The binder covers the exposed edge of a β-sheet near the C terminus of universal stress protein UspA from Thermoplasmata, together with the helices on either side. This surface offers free backbone groups and nonpolar side chains, bordered by charged residues.

Target sequence: MIQNIMVAVDGSDNNKVAVDYAIDLAKRYGAKLTAVTVFDAAKNEGMNYQKELVQETNDKNLAYAVAKASEMGYPLSTVQSFGNPAHCLLEISKDYDLIVCGNLGRSGFARLMLGSVSEKLVRFAHCPVYVARVKTD

Starting binder sequence: RRRRPRFSFIVENDSYDPGDDDLDRPIRVQVVLTLTDDDDNSEIRTREIEITLADFLRLREPVAERFRALQ

The two are predicted to dock like this:
């Protein structure tokens, strides 16, 4: 039974597709929906006390999901985390029944045409992963 | 020596539109099967399958059966 859905958000265009599908899935299951973003500590080296930058970045990453859920009238919770994105998402996902995520766009590569984070979620998550993407063909 | 299957889906934006109420409509999805052994080694296989929207939404088990039948 699907009661708790998380959607991983990073602000990319693939993220927007993932949000649209996650809201639809949550409505169909009657599930709680949580948008999860991870501030990537490795990408922001040299910024030791950047709480405002972290918050601004997280707000930008969550903006589409918040706006879309509001437009659709669907309750949305948010979770913000800091560290390695794949590790954080895997740990957070232990409380959820389904992960929805986007794929990396033109710059992502994987055996399955998945970005590195999406591939780790597919391999190692304890619950199913729905990868939503824009058709590239 | 059995490997534990786990199923995930890759859903493209032309598979179905959010809000689609035609549950008998066939959709095409790419199913990702992850097979993990007792040593935590994993193998990934993918196949594109055609299932109803209802089967896709209902549970992972019917998708797993169809994936195996296509092997």
């Amino acid at each position: 039974m699907i009661q708790n859905i998380m959607v991983a958000v990073d602000g990319s265009d693939n993220n927007k597709v993932a949000v649209d599908y996650a809201i639809d899935l949550a409505k169909r299951y009657g599930a709680k929906l949580t948008a999860v973003t991870v501030f990537d500590a490795a990408k922001n080296e040299g910024m030791n006390y950047q709480k405002e930058l972290v918050q601004e970045t997280n707000d930008k990453n969550l903006a589409y999901a918040v706006a879309k859920a509001s437009e659709m009238g669907y309750p949305l919770s948010t979770v913000q985390s800091f560290g390695n994105p794949a590790h954080c998402l895997l740990e957070i996902s232990k409380d959820y029944d389904l992960i929805v995520c986007g794929n990396l766009g033109r710059s992502g590569f994987a055996r399955l045409m998945l970005g590195s984070v999406s591939e780790k979620l597919v391999r190692f998550a304890h619950c199913p992963v729905y990868v939503a993407r824009v058709k590239t063909d | 020596r059995r490997r534990r299957p786990r199923f995930s889906f890759i859903v493209e934006n032309d598979s179905y539109d959010p809000g689609d109420d035609d549950l008998d409509r066939p959709i095409r999805v790419q199913v990702v099967l992850t097979l993990t052994d007792d040593d935590d080694n994993s193998e990934i296989r993918t196949r594109e399958i055609e299932i109803t929207l209802a089967d896709f939404l209902r549970l992972r088990e019917p998708v797993a059966e169809r994936f195996r039948a296509l092997q």

The binder's first strand pairs with target V129 to R133. The following loop lies against target Y21, D24 and R28, the other strands face target V122 and R123, and the helix reaches target Y29, P128 and Y130. The structures and binding effects described here, however plausible, are computed and have not been measured. Each mutant is made from, and compared with, the running best, initially the starting design. Mutated positions always belong to the binder.

The first mutant, E to D at position 48, is predicted to be probably indistinguishable from the running best. Neither acid makes steady contact with the target from this site on the third strand, which may be why shortening it matters little. The binder keeps E48.

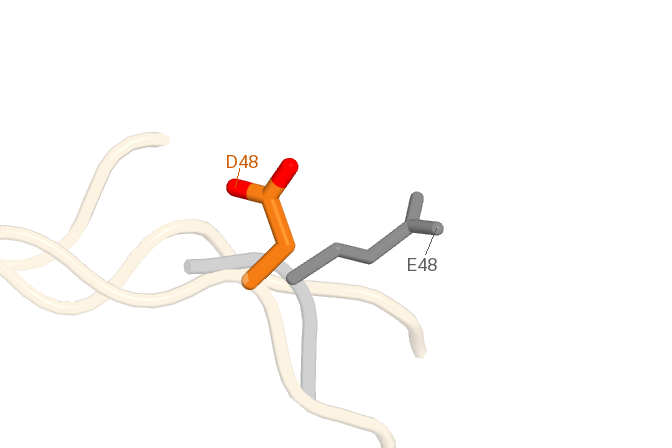
E to D at position 48, with the old side chain gray and the new one orange; target residues, blue in other close-ups, are too distant to be drawn. Only one of the repeated predictions is pictured each time, with dashes for its possible hydrogen bonds; the text counts only contacts that most of the models share.

Predicted binding after S to Y at position 42 is greatly reduced. Binder S42, on the third strand, hydrogen-bonds to target R123, whereas the mutant cannot be placed reliably on the target. The ring may be too large for the site, and the serine stays.

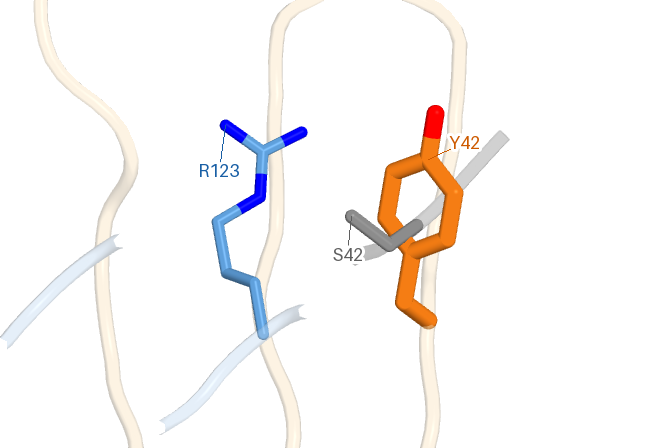
S to Y at position 42, with target R123.

In the mutant with N to V at position 13 and D to E at position 20, the binder's modelled hold on the target is stronger. Binder N13, just past the first strand, makes only a backbone hydrogen bond with target R133. The valine keeps it, packs against target V17, Y21, A132, R133 and V134, and adds a backbone hydrogen bond to target Y21. Either acid at loop position 20 bonds to target R28 through its backbone. Filling a largely nonpolar recess is the likely benefit, although the mutations are not tested apart. Both enter the running best.

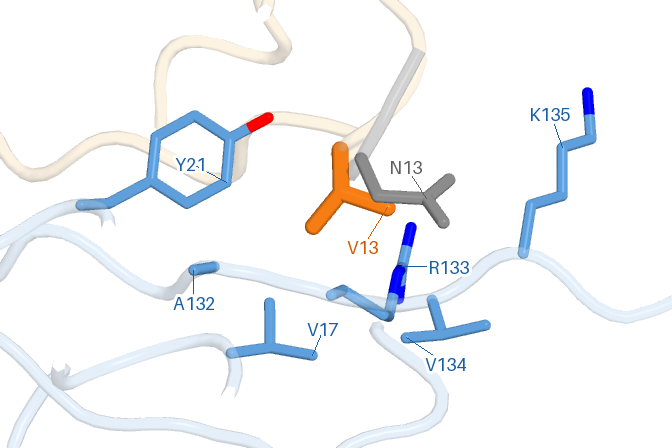
N to V at position 13, with target V17, Y21, A132, R133 and V134.

When L to R at position 57 and L to F at position 59 are introduced, computed binding is greatly weakened. In the binder's helix, R57 still lies against target R28 and gains a salt bridge to target D24, but loses the backbone hydrogen bond to target Y29. Position 59 keeps target I2 and trades Y29 for L98 and P128. Binder V13 also loses contact with target Y21 and A132, suggesting that the new interactions displace useful ones. Neither mutation is kept.

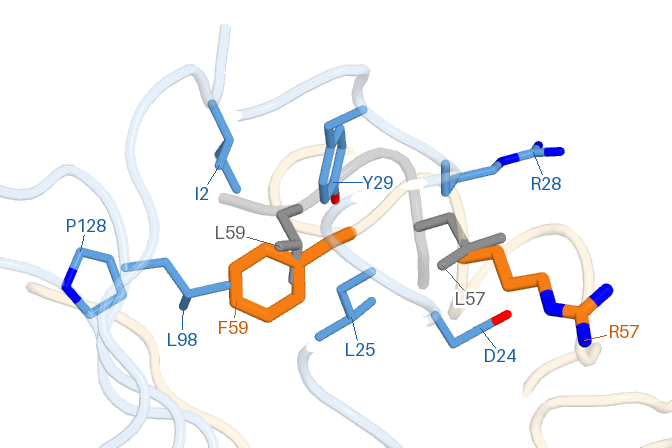
L to R at position 57 and L to F at position 59, with target I2, D24, R28, Y29, L98 and P128.

Here R to K at position 2 raises predicted binding. Neither residue steadily touches the target from the binder's N-terminal loop, and binder V13 and I44 lose packing against target R133 and L112, respectively. The contacts do not explain the gain. K2 joins the running best.

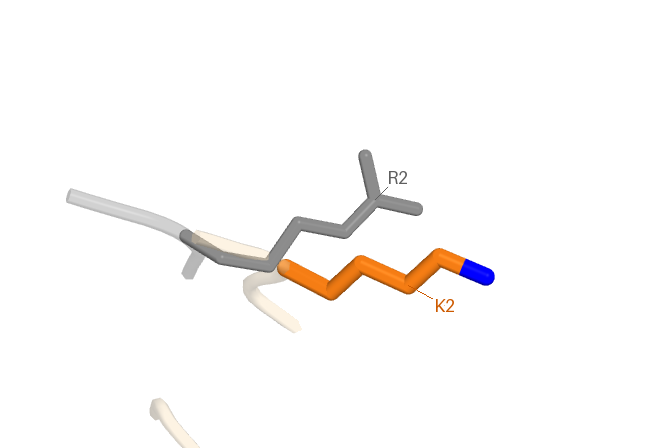
R to K at position 2, with the old binder laid onto the new pose and no target residue near enough to draw.

The mutant with T to Y at position 34 is flagged by the prediction as probably looser than the running best. Binder T34, on the second strand, only grazes target V122 and R123, while tyrosine packs against both. However, the salt bridge from binder D14 to target K135 disappears, so the added bulk may shift the binder. The mutation is dropped.

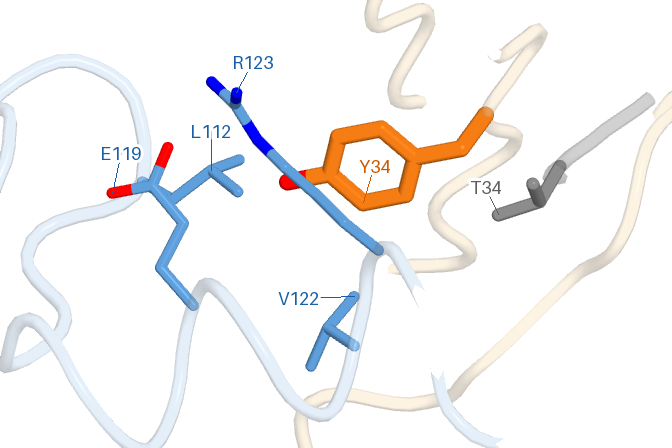
T to Y at position 34, with target L112, E119, V122 and R123.

Binding after P to R at position 18 and L to Y at position 57 is expected to fall sharply. Binder P18 rests on target D20, Y21 and D24, and binder L57 on R28 of the same target helix. The mutant has no dependable bound model, so neither mutation can be singled out, and both are discarded.

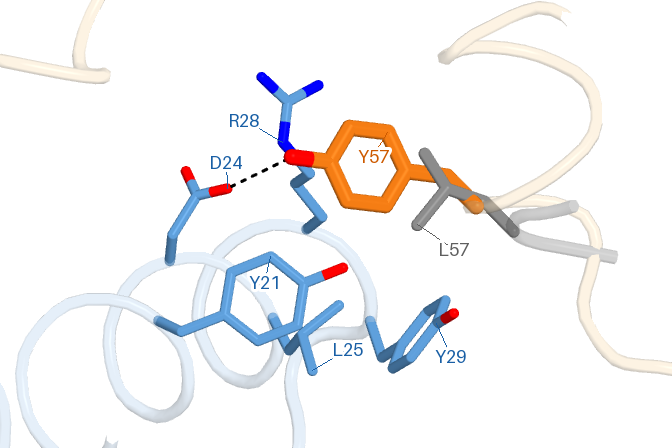
L to Y at position 57, with target Y21, D24, L25, R28 and Y29.

With R to I at position 6 and F to N at position 9, the binder's predicted hold is far weaker. Binder R6 hydrogen-bonds to the backbone of target V122, R123 and A125, and binder F9 pairs with target V129 and V131. The mutant's placement is uncertain. Isoleucine lacks a hydrogen-bonding side chain and asparagine is a poor strand former, so either could be responsible. Neither is retained.

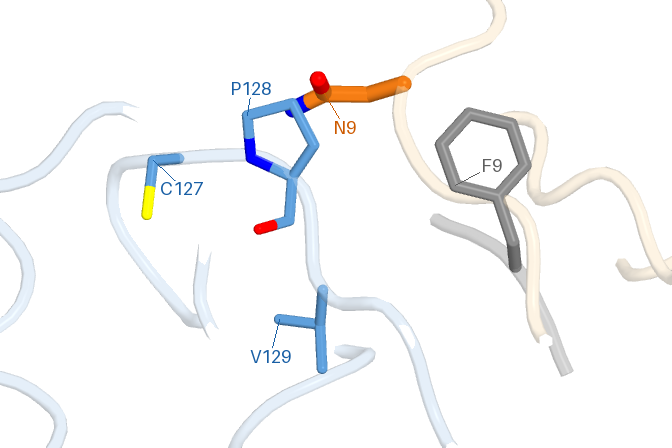
F to N at position 9, with the mutant laid onto the earlier pose beside target C127, P128 and V129.

When E to R at position 12 is introduced, modelled binding is weakened. Binder E12 ends the first strand, packing against target R133 and forming a salt bridge with it, whereas arginine hardly reaches that residue. Links from binder D14 to target K135 and from binder Q30 to target R133 also vanish. A positive charge probably suits this basic patch poorly, and E12 stays.

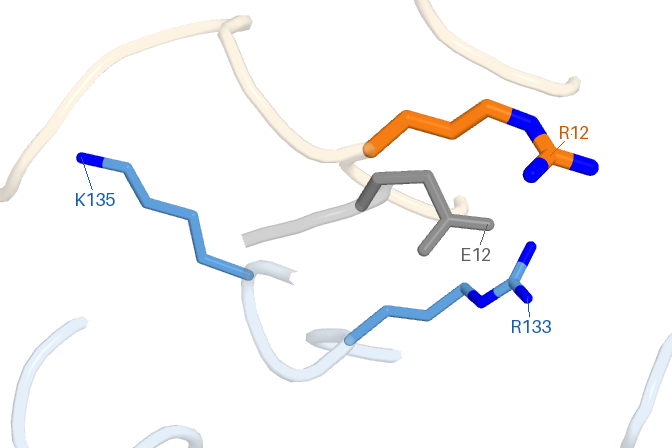
E to R at position 12, with target R133 and K135.

Here E to I at position 12 lowers predicted binding severely. The salt bridge to target R133 again gives way to a marginal contact, and binder V11 and V13 lose their backbone hydrogen bonds with that residue. Since a neutral replacement also does harm, the acid itself appears to matter, perhaps by anchoring the strand's end. The mutation is rejected.

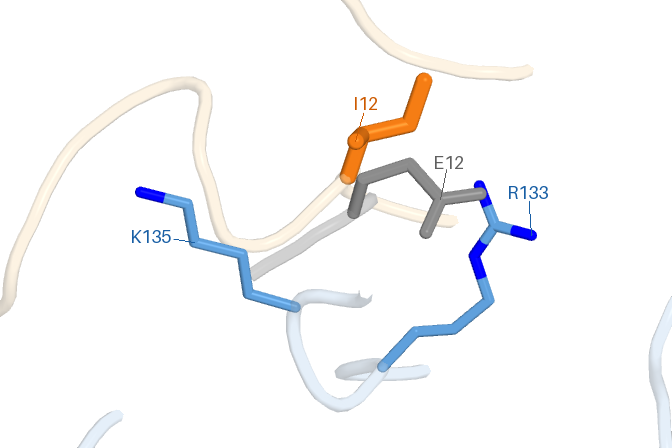
E to I at position 12, with target R133 and K135.

The prediction flags V to D at position 13 as probably looser than the running best. Aspartate keeps the backbone pairing with target R133 and packing on V134, and adds a hydrogen bond to the backbone of target K135. It gives up the valine's contacts with target V17, Y21 and A132, supporting the inference that this recess prefers a nonpolar group. The valine remains.

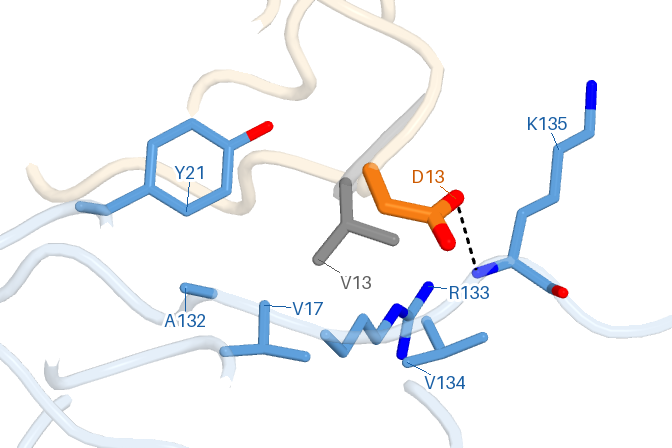
V to D at position 13, with target V17, Y21, A132, V134 and K135.

Computed binding after E to D at position 12 appears unchanged. The shorter acid preserves the salt bridge with target R133 and packs against target K135 instead of R133. Charge thus seems more important here than length. The running best keeps E12.

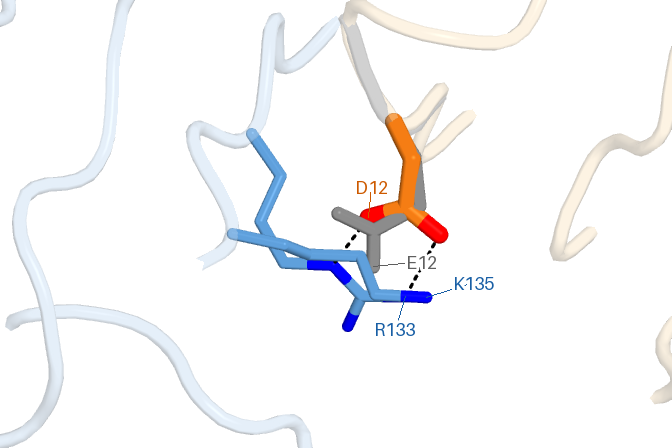
E to D at position 12, with target R133 and K135.

In the mutant combining F to M at position 9, P to W at position 18, G to W at position 19 and T to W at position 34, the predicted hold is much weaker. Beforehand, binder F9 pairs with the target strand, binder P18 and G19 sit against target D24, and binder T34 brushes target V122 and R123. No reliable complex emerges afterwards. Crowding by the tryptophans is plausible but cannot be traced to one site, and all the mutations are dropped.

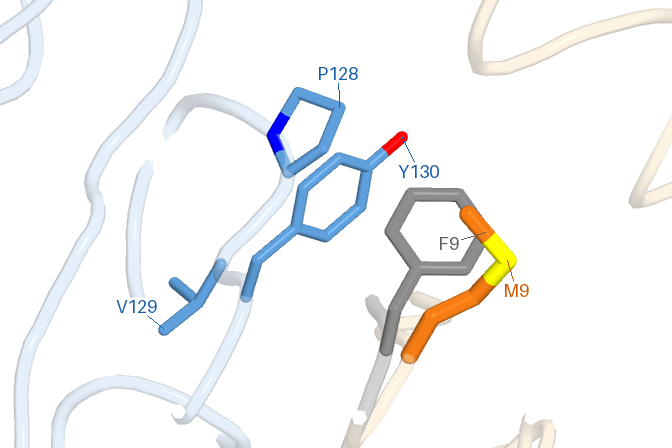
F to M at position 9, with target P128, V129 and Y130.

When P to F at position 18 and L to Y at position 57 are introduced, expected binding is greatly weakened. The original residues pack along the target helix from D20 to R28, and the mutant's contacts cannot be assigned with confidence. The rings may not fit, or the loop may need proline's rigidity. The running best stands.

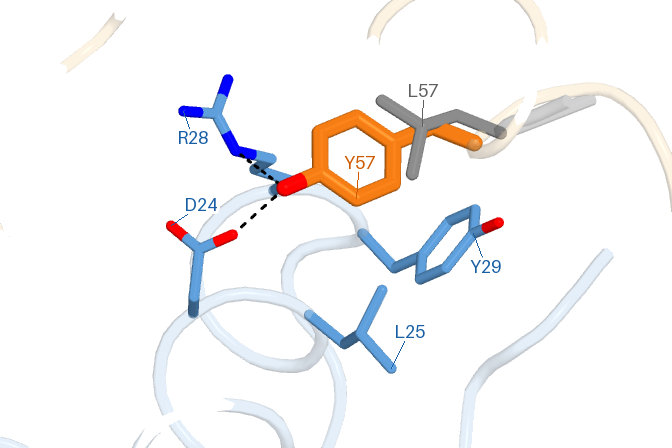
L to Y at position 57, with target D24, L25, R28 and Y29.

Here S to N at position 8 lowers modelled binding. Both residues pack from the first strand against target V122 and V129 and hydrogen-bond to the V129 backbone, and asparagine adds a bond to the V122 backbone. Yet binder E12 and Q30 lose contacts with target R133, and binder D14 loses its salt bridge to target K135. The larger side chain may nudge the strand out of position, and it is not kept.

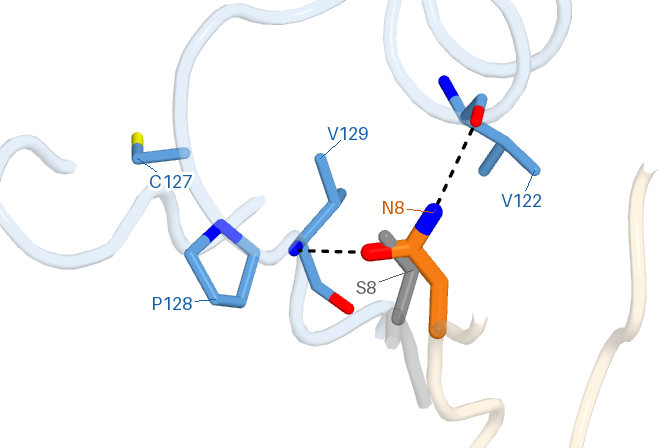
S to N at position 8, with target V122, C127, P128 and V129.

The mutant with E to D at position 12 and I to L at position 44 is predicted to bind about as well as the running best. The salt bridge to target R133 survives, and leucine on the third strand packs against target R123 as isoleucine does. These conservative mutations seem tolerated but are not carried forward.

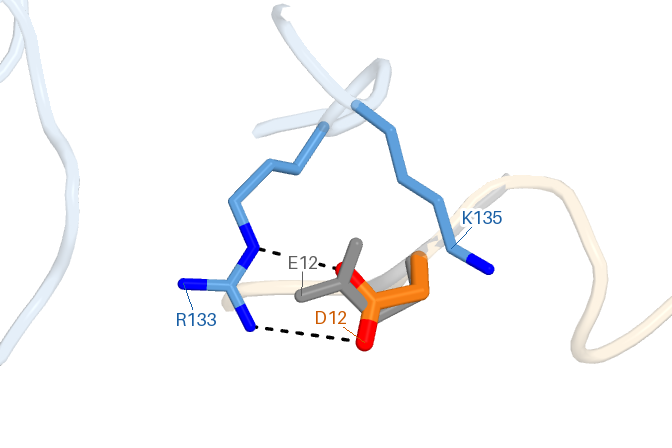
E to D at position 12, beside target R133 and K135.

Predicted binding after F to I at position 9 and L to F at position 23 is sharply reduced. Position 9 still pairs with target V129 and V131, and loop position 23 still only skims target R28, so local contacts do not explain the loss. Further away, binder R6 loses its bond to the target R123 backbone, binder E12 its packing on target R133, and binder D14 its salt bridge to target K135. Both mutations are discarded.

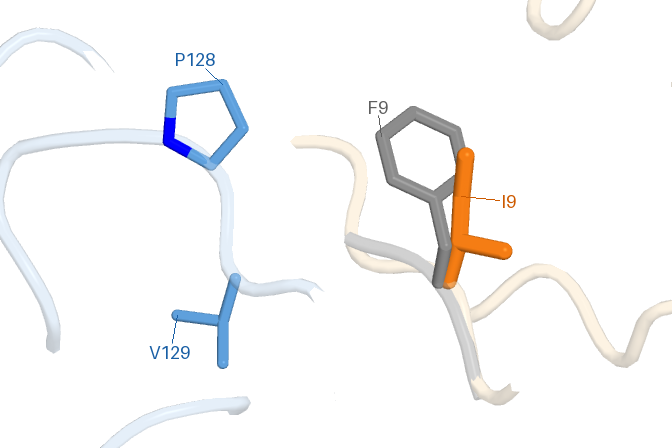
F to I at position 9, with target P128 and V129.

With R to N at position 6 and T to S at position 34, the binder's computed hold is stronger. Asparagine hydrogen-bonds to the backbone of target A125 and C127, where arginine reaches V122, R123 and A125. Serine turns threonine's glancing contact into packing on target R123 and a hydrogen bond to its backbone. Binder R4 now bonds to the backbone of target F124 and A125 and rests on H126. Together, the smaller residues may let the binder settle closer to this stretch. Both enter the running best.

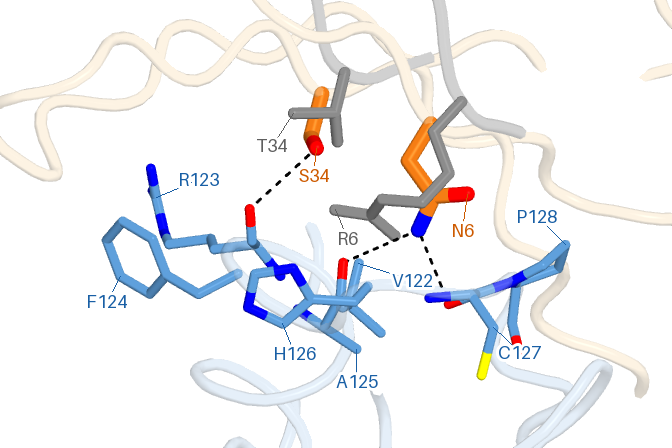
R to N at position 6 and T to S at position 34, with target V122 through P128.

When E to D at position 48, T to S at position 52, R to I at position 60 and F to A at position 67 are introduced, predicted binding is greatly improved. Positions 48 and 52, on the third strand, have no steady target contact before or after. In the binder's helix, R60 lies on target P128, whereas I60 packs against target Y29 and L98. Binder A67 lightly touches target H126, C127 and P128, where F67 has no lasting contact. Binder S42, L57 and E61 gain packing on target R123, Y29 and I2, respectively, while binder L59 leaves target I2. Better seating of the helix on a nonpolar patch is a reasonable inference, though no mutation is isolated as the cause. All are kept.

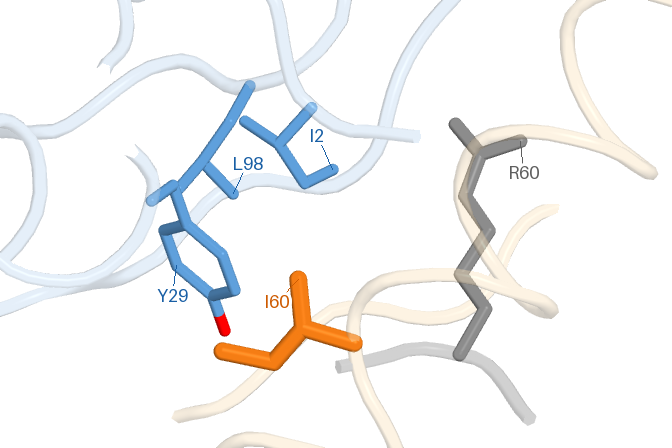
R to I at position 60, with the old binder laid onto the new pose beside target I2, Y29 and L98.

This mutant is the best design overall and is predicted to bind far better than the start. It carries K2, N6, V13, E20, S34, D48, S52, I60 and A67.

Final binder sequence: RKRRPNFSFIVEVDSYDPGEDDLDRPIRVQVVLSLTDDDDNSEIRTRDIEISLADFLRLIEPVAERARALQ

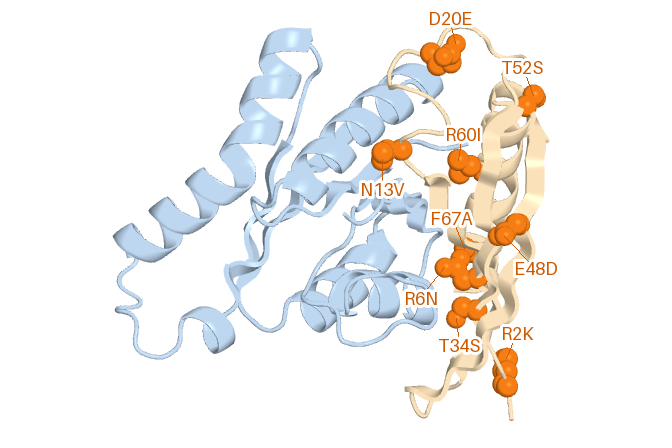
The final complex, with the target pale blue, the binder pale orange and side chains that differ from the start as orange spheres.

The predictions favor a binder that extends the target's sheet, with the backbone of positions 9, 11 and 13 paired to target V129, V131 and R133. Along that stretch they favor a small serine at position 8, an acid of either length at position 12 facing target R133, and a compact nonpolar residue at position 13 against target V17, Y21 and A132. Binder D14 adds a salt bridge to target K135 that is missing from several mutants with weaker predicted binding. Near target R123 to C127, small polar residues at binder positions 6, 34 and 42 are preferred. On the other flank, the favored design keeps P18 and G19 against the target helix and sets aliphatic L57 and I60 on target R28, Y29 and L98, although the evidence for these sites and for position 6 comes from combined mutations.

The predictions disfavor removing the acid at position 12, placing one at position 13, and enlarging positions 8, 34 or 42. Every combination that replaces binder F9, P18 or L57 also fares far worse. An added local contact appears to be worth little when it costs established contacts elsewhere.